User: What is the target, and what is its binding site like?

Model: It is the protein component of ribonuclease P from Gammaproteobacteria, part of the enzyme that trims precursor tRNA. The site combines hydrophobic helix and strand surfaces with several arginines and lysines. All structures here are models, and every effect on binding is predicted from them, not measured.

User: Here is the target: MSPKSGENAPCRFPKTARLGTAADFRRVFARPVRSTDDYFTVQALSGHAGRARLGLAIAKRHVRRAVDRNRLKRIAREVFRHEQMRLAGIDFVVSARAPAATAQRQILAESLRQHFERLHGRIDRTDPQARRGARTSQPR

And the starting 70-residue minibinder, our first baseline: SAEFYRGLGVFLEGFIEGNEFDDDDEAELRRKIGAIVRSSKTERELADRFFDELEAQRQLVLARRRAAAQ

Predicted starting complex, target first:
């Protein structure tokens, strides 16, 4: 019996939360806003209305061991899942830098939360229509 | 520029992960992308061909998955 069946079972990372099509990736590639610290580079752009989506680009040249890459993917998915409603309408691509491979989970999670928050704020300033769309449909 | 090629590499990795390519599909995609990089004359041509090839390979994998599920 595992105490993980509800909490540590694979978080549902549904296909609708993944960047999938080349068109989706192309949009983020063309004009992203970017945030970088010692552990991650995160790129973001307004996407379709609806659920926030995540692409994970953890390259072998930066994080050599597969176990470390899989750990980083799990951490990023978990942080994203908890933030996803607040980040609606945004597409993100997360890549890791070498120091992330050996950093503590708490440090990595906080780094990612800060990136998502910073990029969310920047996208609100540069794309008021995404923010305005949510407000415009509900008069005071 | 080196930043441009590095950026394409990041997005290639994200695309492979997001579409769950197996080793054979990944190797075929990387081979095709390598040829595109070597034969493209401008960054715009390269980016256009890169994303077109990503989608073409994605469609082939999806078609194979549909056939296997039947």
């Amino acid at each position: 019996m595992s105490p993980k069946s509800g909490e540590n079972a694979p978080c549902r990372f549904p296909k609708t939360a993944r960047l999938g099509t080349a068109a989706d990736f192309r949009r983020v590639f063309a004009r992203p806003v970017r945030s970088t610290d010692d552990y991650f580079t995160v790129q973001a752009l307004s996407g379709h209305a609806g659920r926030a989506r995540l692409g994970l680009a953890i390259a072998k040249r930066h994080v050599r061991r597969a176990v470390d890459r899989n750990r980083l993917k799990r951490i990023a998915r978990e942080v994203f899942r908890h933030e996803q409603m607040r980040l609606a309408g945004i597409d993100f691509v997360v890549s890791a830098r070498a120091p992330a491979a050996t950093a503590q989970r708490q440090i990595l999670a906080e780094s990612l939360r800060q990136h998502f928050e910073r990029l969310h704020g920047r996208i609100d300033r540069t794309d008021p229509q995404a923010r305005r769309g949510a407000r415009t449909s509900q008069p005071r | 520029s080196a930043e441009f090629y590095r950026g394409l590499g990041v997005f290639l990795e994200g695309f492979i992960e997001g579409n769950e390519f197996d080793d054979d599909d990944e190797a075929e995609l990387r081979r095709k992308i390598g040829a595109i990089v070597r034969s493209s004359k401008t960054e715009r041509e390269l980016a256009d061909r890169f994303f077109d090839e990503l989608e073409a390979q994605r469609q082939l994998v999806l078609a194979r998955r549909r056939a296997a599920a039947q």

Each mutant is made from the baseline and compared with it. What happens with leucine in place of Val10 and alanine in place of Glu20?

Model: Val10, in the binder's first helix, rests against target Ser95, while Glu20, in a loop, forms a salt bridge with target Arg18. The mutant comes out far behind in the prediction, with no reliable pose. Alanine cannot pair with arginine, and leucine may crowd the target's strand; either could be responsible.

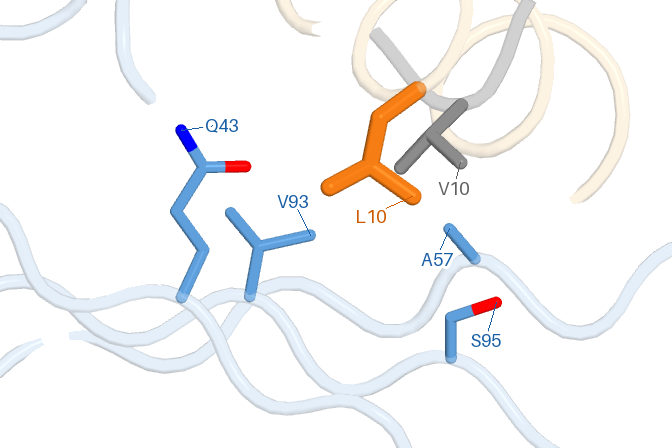
Leucine in place of binder Val10 near target Val93 and Ser95, with the old side chain gray, the new one orange and target residues blue. In every panel, a dashed line is a polar contact in that particular model; the text goes by what most predictions agree on, which may be fewer bonds.

User: Threonine in place of Phe15, with aspartate in place of Glu20?

Model: Phe15 lies against target Thr21, Ala22 and Phe25, and Glu20 pairs with target Arg18. This scores far below the baseline, and its placement is uncertain. Threonine probably covers too little of the hydrophobic patch, though aspartate's shorter reach may contribute.

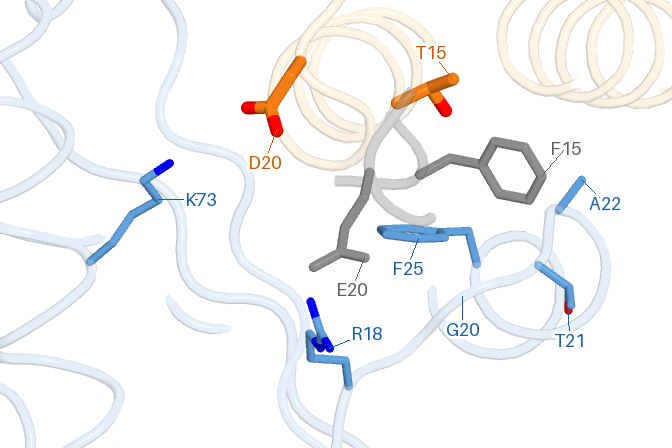
Threonine in place of Phe15 and aspartate in place of Glu20, with target Arg18, Ala22 and Phe25.

User: What about glutamine in place of both Glu20 and Glu55?

Model: Glu20 has its salt bridge, and Glu55, in the third helix, hydrogen-bonds to the backbone of target Ala22. The modelled interaction gets much weaker, with no convincing pose. Removing two negative charges plausibly reduces attraction to this basic target.

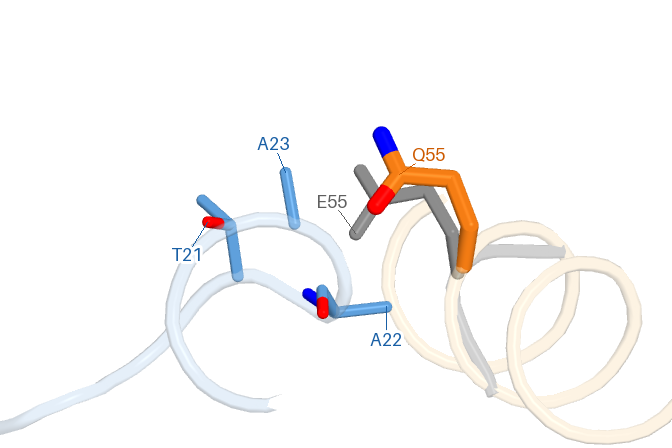
Glutamine in place of Glu55, overlaid on the baseline pose beside target Thr21 and Ala22.

User: Alanine in place of Glu3 and glutamine in place of Asp48?

Model: Glu3 only grazes target Arg34, while Asp48 forms a salt bridge with target Arg26. The prediction is about level, so the baseline stays. Ala3 makes no lasting contact, and binder Asn19 stops packing against target Gly20. Gln48 hydrogen-bonds to Arg26, which may compensate for the lost bridge.

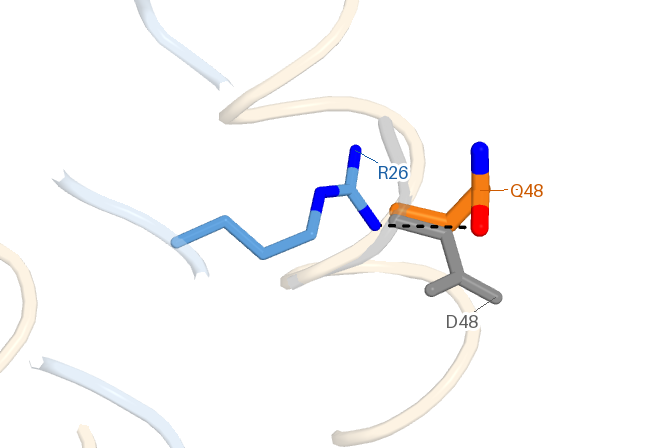
Glutamine in place of Asp48, beside target Arg26.

User: Methionine in place of Phe15 and serine in place of Gly18?

Model: Phe15 covers target Thr21, Ala22 and Phe25; binder Gly18 brushes target Arg18 and Leu19. This mutant comes out ahead in the prediction and becomes the baseline.

Met15 keeps the same partners, while Ser18 hydrogen-bonds to the backbone of target Leu19 and touches Phe25. Binder Glu17 gains contact with target Leu56, though Asn19 loses its packing on target Gly20. A flexible hydrophobic chain and an added hydrogen bond could both help.

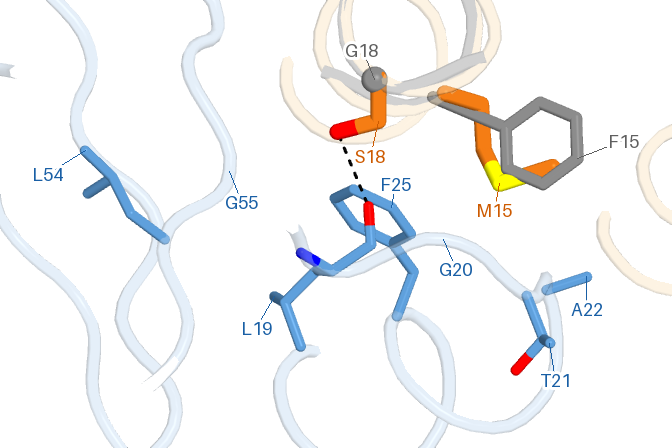
Methionine in place of Phe15 and serine in place of Gly18, with target Leu19, Ala22 and Phe25.

User: Next, threonine in place of Glu13 and lysine in place of Arg58?

Model: Glu13 lies along target Ala57 and Ala59. Binder Arg58 touches target Thr21 and hydrogen-bonds to the backbone of target Gly20. The pair scores far below the baseline, without a dependable pose. Threonine is uncharged and less suited to helices, and lysine lacks arginine's broad hydrogen-bonding tip; either might matter.

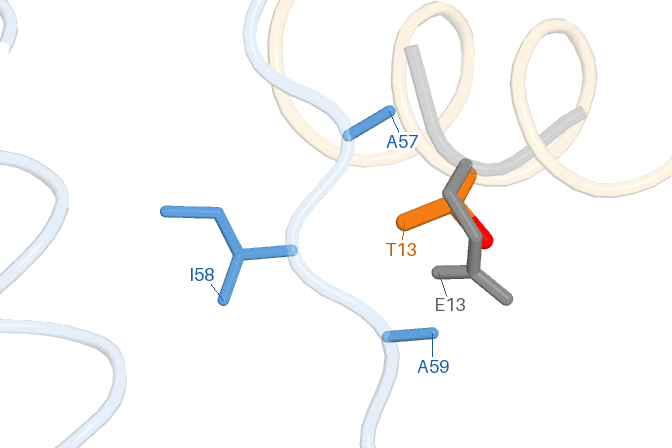
Threonine in place of Glu13, overlaid on the baseline pose near target Ala57 and Ala59.

User: Alanine in place of Gly14, with glutamate in place of Asp25?

Model: Gly14 skims target Phe25, Leu56 and Ala57, while binder Asp25, in the second helix, has no stable target contact. The modelled interaction gets stronger, and both swaps join the baseline.

Ala14 packs against Phe25, and binder Glu13 gains a salt bridge with target Arg61. Binder Met15, Ser18 and Phe51 lose contact with target Thr21, Phe25 and Ala22, respectively. Alanine's methyl may fill a gap and steady the helix, though Glu25, still without a target partner, could help indirectly.

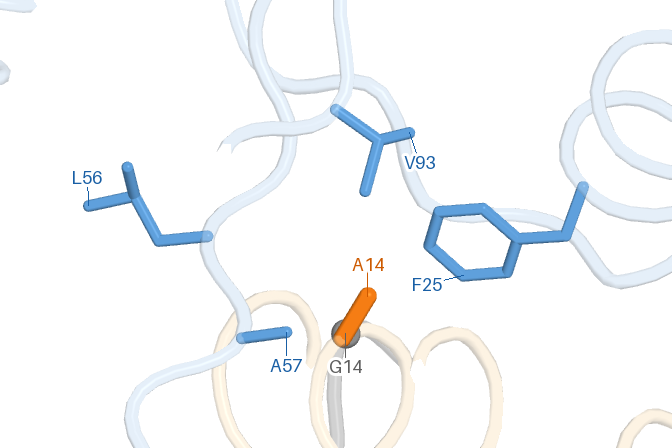
Alanine in place of Gly14, with target Phe25, Leu56 and Ala57.

User: Leucine in place of Phe4 and aspartate in place of Glu55?

Model: Phe4 packs against target Phe29, and Glu55 both touches target Ala22 and bonds to its backbone. The predicted interaction is essentially unchanged, and neither swap is kept. Leu4 still meets Phe29, while Asp55 touches Ala22 without the hydrogen bond. Apparently neither that ring nor that bond is indispensable.

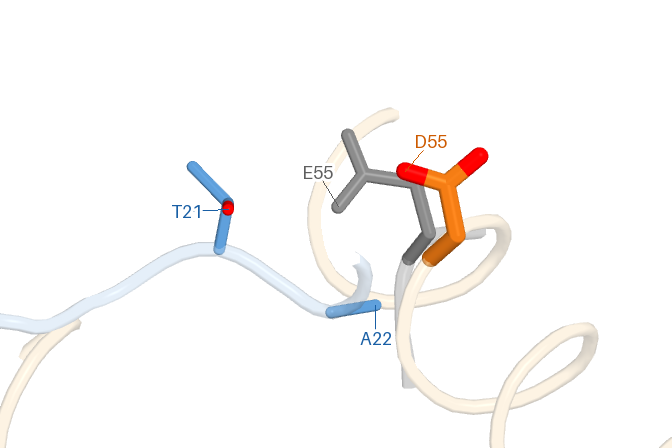
Aspartate in place of Glu55, near target Thr21 and Ala22.

User: How about asparagine in place of Phe11 and aspartate in place of Glu20?

Model: Phe11 nestles among target Phe25, Val28, Phe29, Gln43 and Val93, and Glu20 pairs with target Arg18. The prediction puts this mutant far behind. Asn11 retains only Phe25; binder Glu13 loses its bridge to Arg61, although Arg58 regains its bond to target Gly20. Since Asp20 keeps the Arg18 bridge, the likelier cause is a small polar group underfilling a hydrophobic pocket.

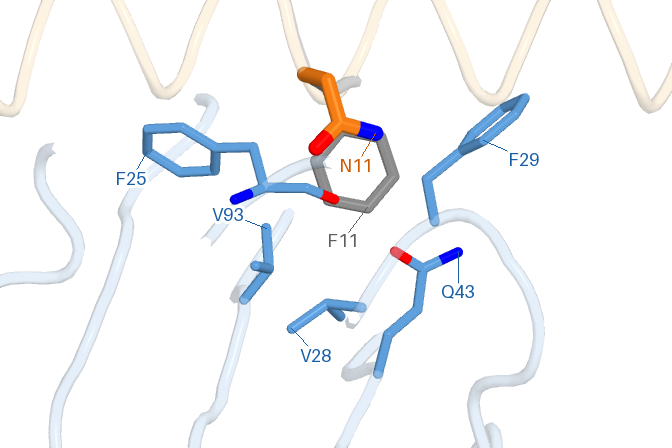
Asparagine in place of Phe11, among target Phe25, Val28, Phe29 and Val93.

User: Methionine in place of Phe51 and proline in place of Arg58?

Model: In the third helix, Phe51 rests on target Phe25, Arg26 and Phe29, and Arg58 on target Thr21. The modelled interaction becomes much weaker, with no trustworthy pose. Proline may distort the helix, and methionine lacks the ring's flat packing face.

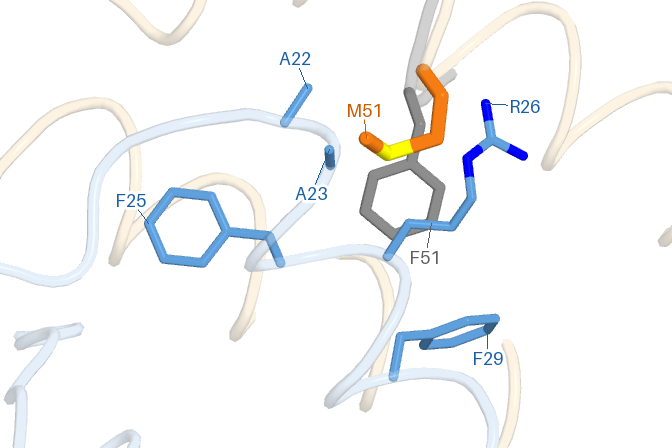
Methionine in place of Phe51, overlaid on the baseline pose by target Phe25, Arg26 and Phe29.

User: Aspartate in place of Glu13 and alanine in place of Asp52?

Model: Glu13 touches target Ala57 and Ala59 and pairs with Arg61; Asp52 pairs with target Arg26. This scores about even with the baseline, which stands. Asp13 loses Ala59 but keeps Ala57 and the salt bridge, while Ala52 has no persistent contact. Perhaps binder Asp48 is partner enough for Arg26.

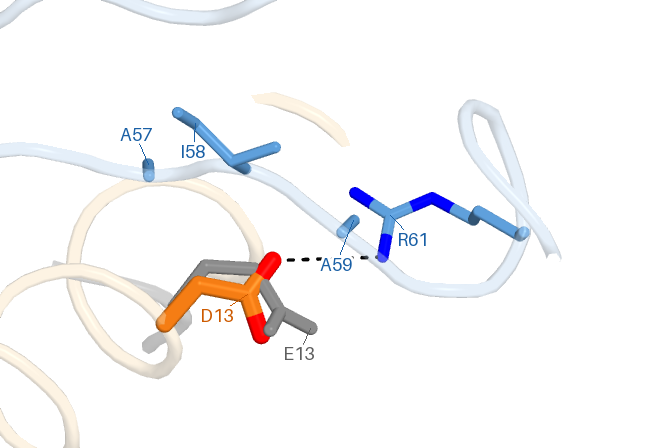
Aspartate in place of Glu13, with target Ala57, Ala59 and Arg61.

User: Isoleucine in place of Val10 and lysine in place of Glu13?

Model: Val10 now only skirts target Gln43, Ala57, Val93 and Ser95, while Glu13 lies on Ala57 and Ala59 and bridges to Arg61. The mutant comes out behind in the prediction. Ile10 packs against Ser95, Lys13 against target Ala57, Ile58 and Ala59, and Ser18 regains target Phe25. The salt bridge is gone, however, and a positive charge near Arg61 probably outweighs the added packing.

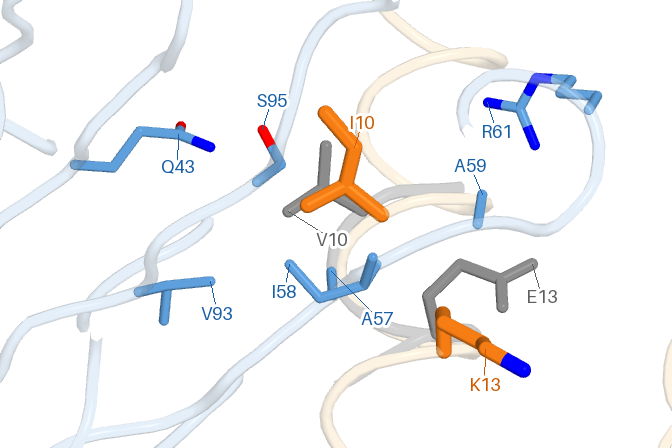
Lysine in place of Glu13 and isoleucine in place of Val10, with target Ala57, Arg61 and Ser95.

User: Tyrosine in place of Phe11 and glycine in place of Asn19?

Model: Phe11 fills the pocket around target Phe25 and Val93, and binder Asn19 hydrogen-bonds to the backbone of target Gly20. The result scores far below the baseline, and no pose is credible. Tyrosine's hydroxyl may be hard to bury, while glycine removes a side chain and could loosen the helix end.

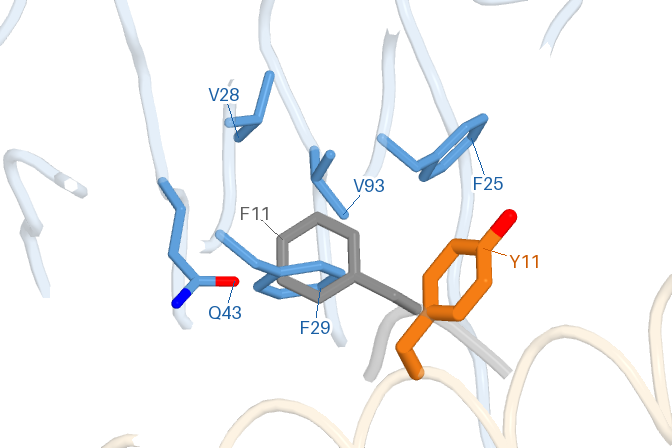
Tyrosine in place of Phe11, among target Phe25, Phe29, Gln43 and Val93.

User: Isoleucine in place of Phe4 and leucine in place of Glu13?

Model: Phe4 meets target Phe29, and Glu13 meets target Ala57, Ala59 and Arg61. Here the modelled interaction gets weaker. Ile4 hardly reaches Phe29, and Leu13 keeps both alanines but cannot form the salt bridge. Both losses may count.

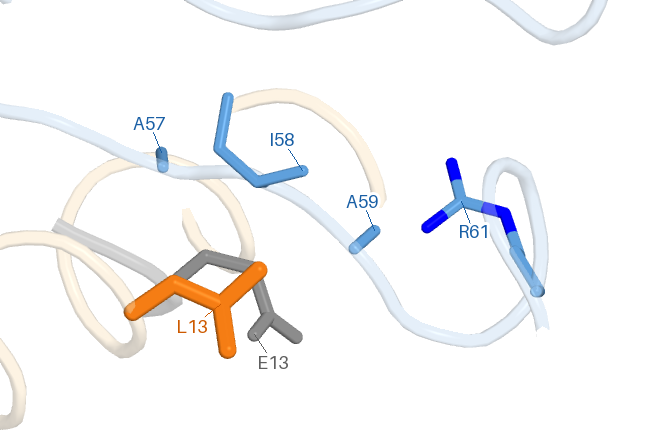
Leucine in place of Glu13, near target Ala57, Ala59 and Arg61.

User: Leucine in place of Ala14, with glutamine in place of Glu55?

Model: Ala14 sits against target Phe25, and Glu55 holds target Ala22. This falls far behind in the prediction, leaving the pose unresolved. Leucine may be too large for the gap, but Gln55 also appeared in an earlier mutant that fell far behind, so the cause is ambiguous.

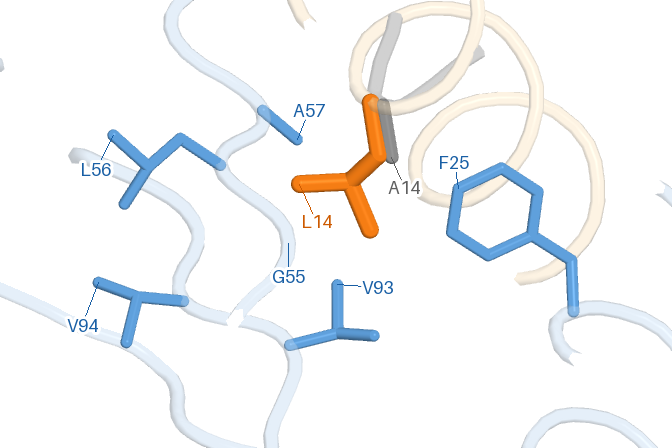
Leucine in place of Ala14, overlaid on the baseline pose near target Phe25, Ala57 and Val93.

User: And asparagine in place of both Ala14 and Arg58?

Model: These touch target Phe25 and Thr21, respectively. The modelled interaction is far weaker, with no settled placement. Asn14 would put a larger, polar group into a close hydrophobic contact, and Asn58 may be too short to reach Thr21.

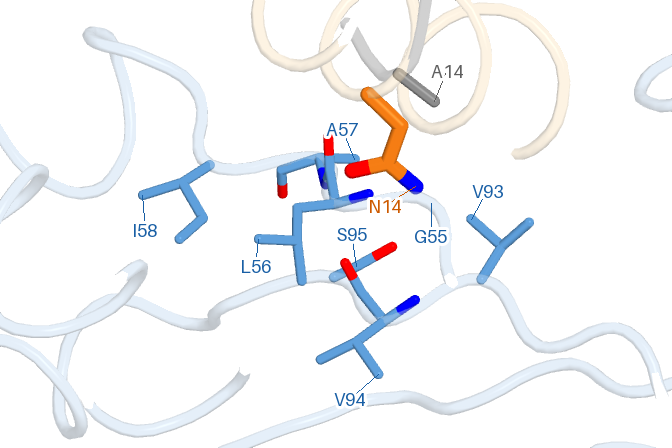
Asparagine in place of Ala14, overlaid on the baseline pose beside target Leu56, Ala57 and Val93.

User: Valine in place of Phe51 and phenylalanine in place of Arg58?

Model: Phe51 spans target Phe25, Arg26 and Phe29, while Arg58 leans on target Thr21. The mutant scores well below the baseline, a large drop with no reliable pose. Valine probably leaves the aromatic patch uncovered, and a rigid ring may fit poorly by the target's loop.

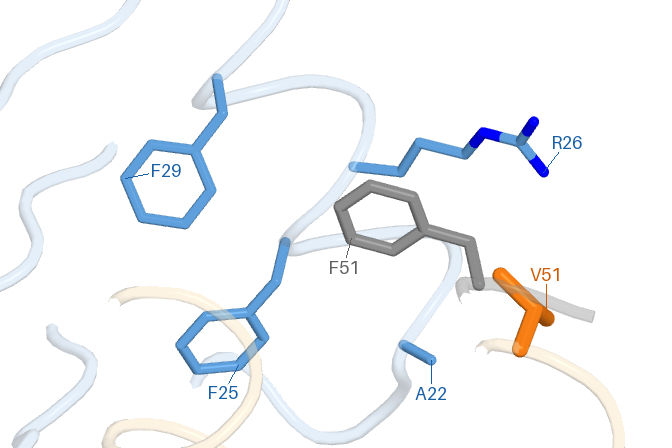
Valine in place of Phe51, with target Phe25, Arg26 and Phe29.

User: Aspartate in place of Glu13 and leucine in place of Arg58?

Model: Glu13 contacts target Ala57, Ala59 and Arg61, and Arg58 contacts target Thr21. The prediction has this one behind. Asp13 keeps those partners and the salt bridge, but Leu58 only brushes target Gly20 and Thr21, and binder Glu55 loses its bond to Ala22. As Asp13 was tolerated in another pairing, leucine is the likelier cause.

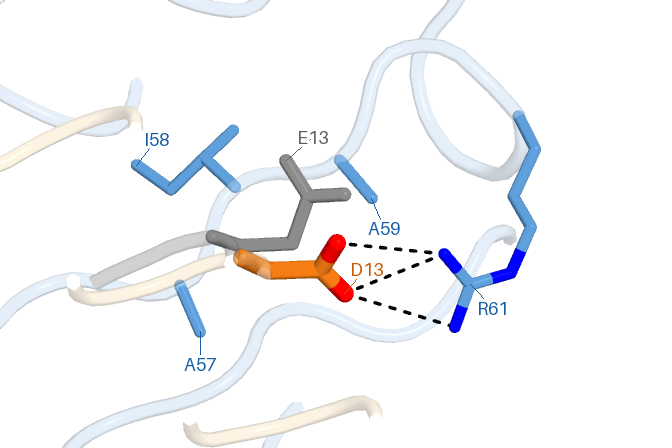
Aspartate in place of Glu13, beside target Ala57, Ala59 and Arg61.

User: Tyrosine in place of Phe51 and phenylalanine in place of Glu55?

Model: Phe51 lies on target Phe25, Arg26 and Phe29, and Glu55 bonds to target Ala22. The modelled interaction weakens sharply, and the pose is uncertain. The added hydroxyl and ring may crowd the target's helix, and a negative charge is lost too.

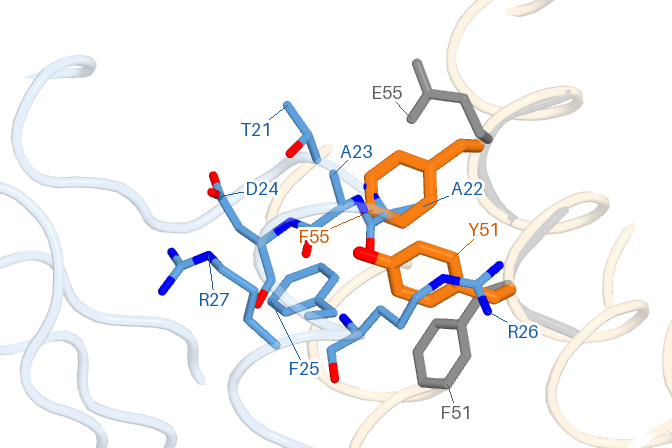
Tyrosine in place of Phe51 and phenylalanine in place of Glu55, overlaid on the baseline pose by target Ala22, Phe25 and Arg26.

User: Which design is best overall?

Model: The baseline carrying Ala14, Met15, Ser18 and Glu25. It comes out far ahead of the start in the prediction, with a confidently modelled interface.

Its sequence is: SAEFYRGLGVFLEAMIESNEFDDDEEAELRRKIGAIVRSSKTERELADRFFDELEAQRQLVLARRRAAAQ

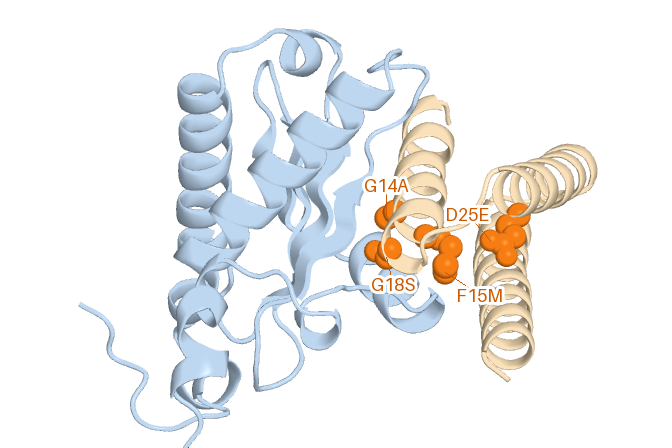
The final complex, with the target pale blue, the binder pale orange and the changed side chains as orange spheres.

User: So what does this target want from a binder?

Model: The predictions favor hydrophobic cover for target Phe25 and Phe29: phenylalanine at binder positions 11 and 51, methionine at 15 and a small alanine at 14, with Leu8 and either phenylalanine or leucine at 4 alongside.

Around that core, they favor acidic binder residues facing the target's positive charges: glutamate or aspartate at 13 for Arg61, Glu17 for Lys73 and Arg77, and Glu20 for Arg18. Binder Ser18, Asn19 and Glu55 hydrogen-bond to the target's backbone, and Arg58 rests on Thr21. Binder positions 3, 48 and 52 appear more forgiving.

Because swaps came in pairs, individual effects remain inferences. Still, the predictions argue against enlarging binder position 14, replacing Phe11 or Phe51 even with tyrosine, replacing Arg58, or removing the negative charge at 13, 20 or 55.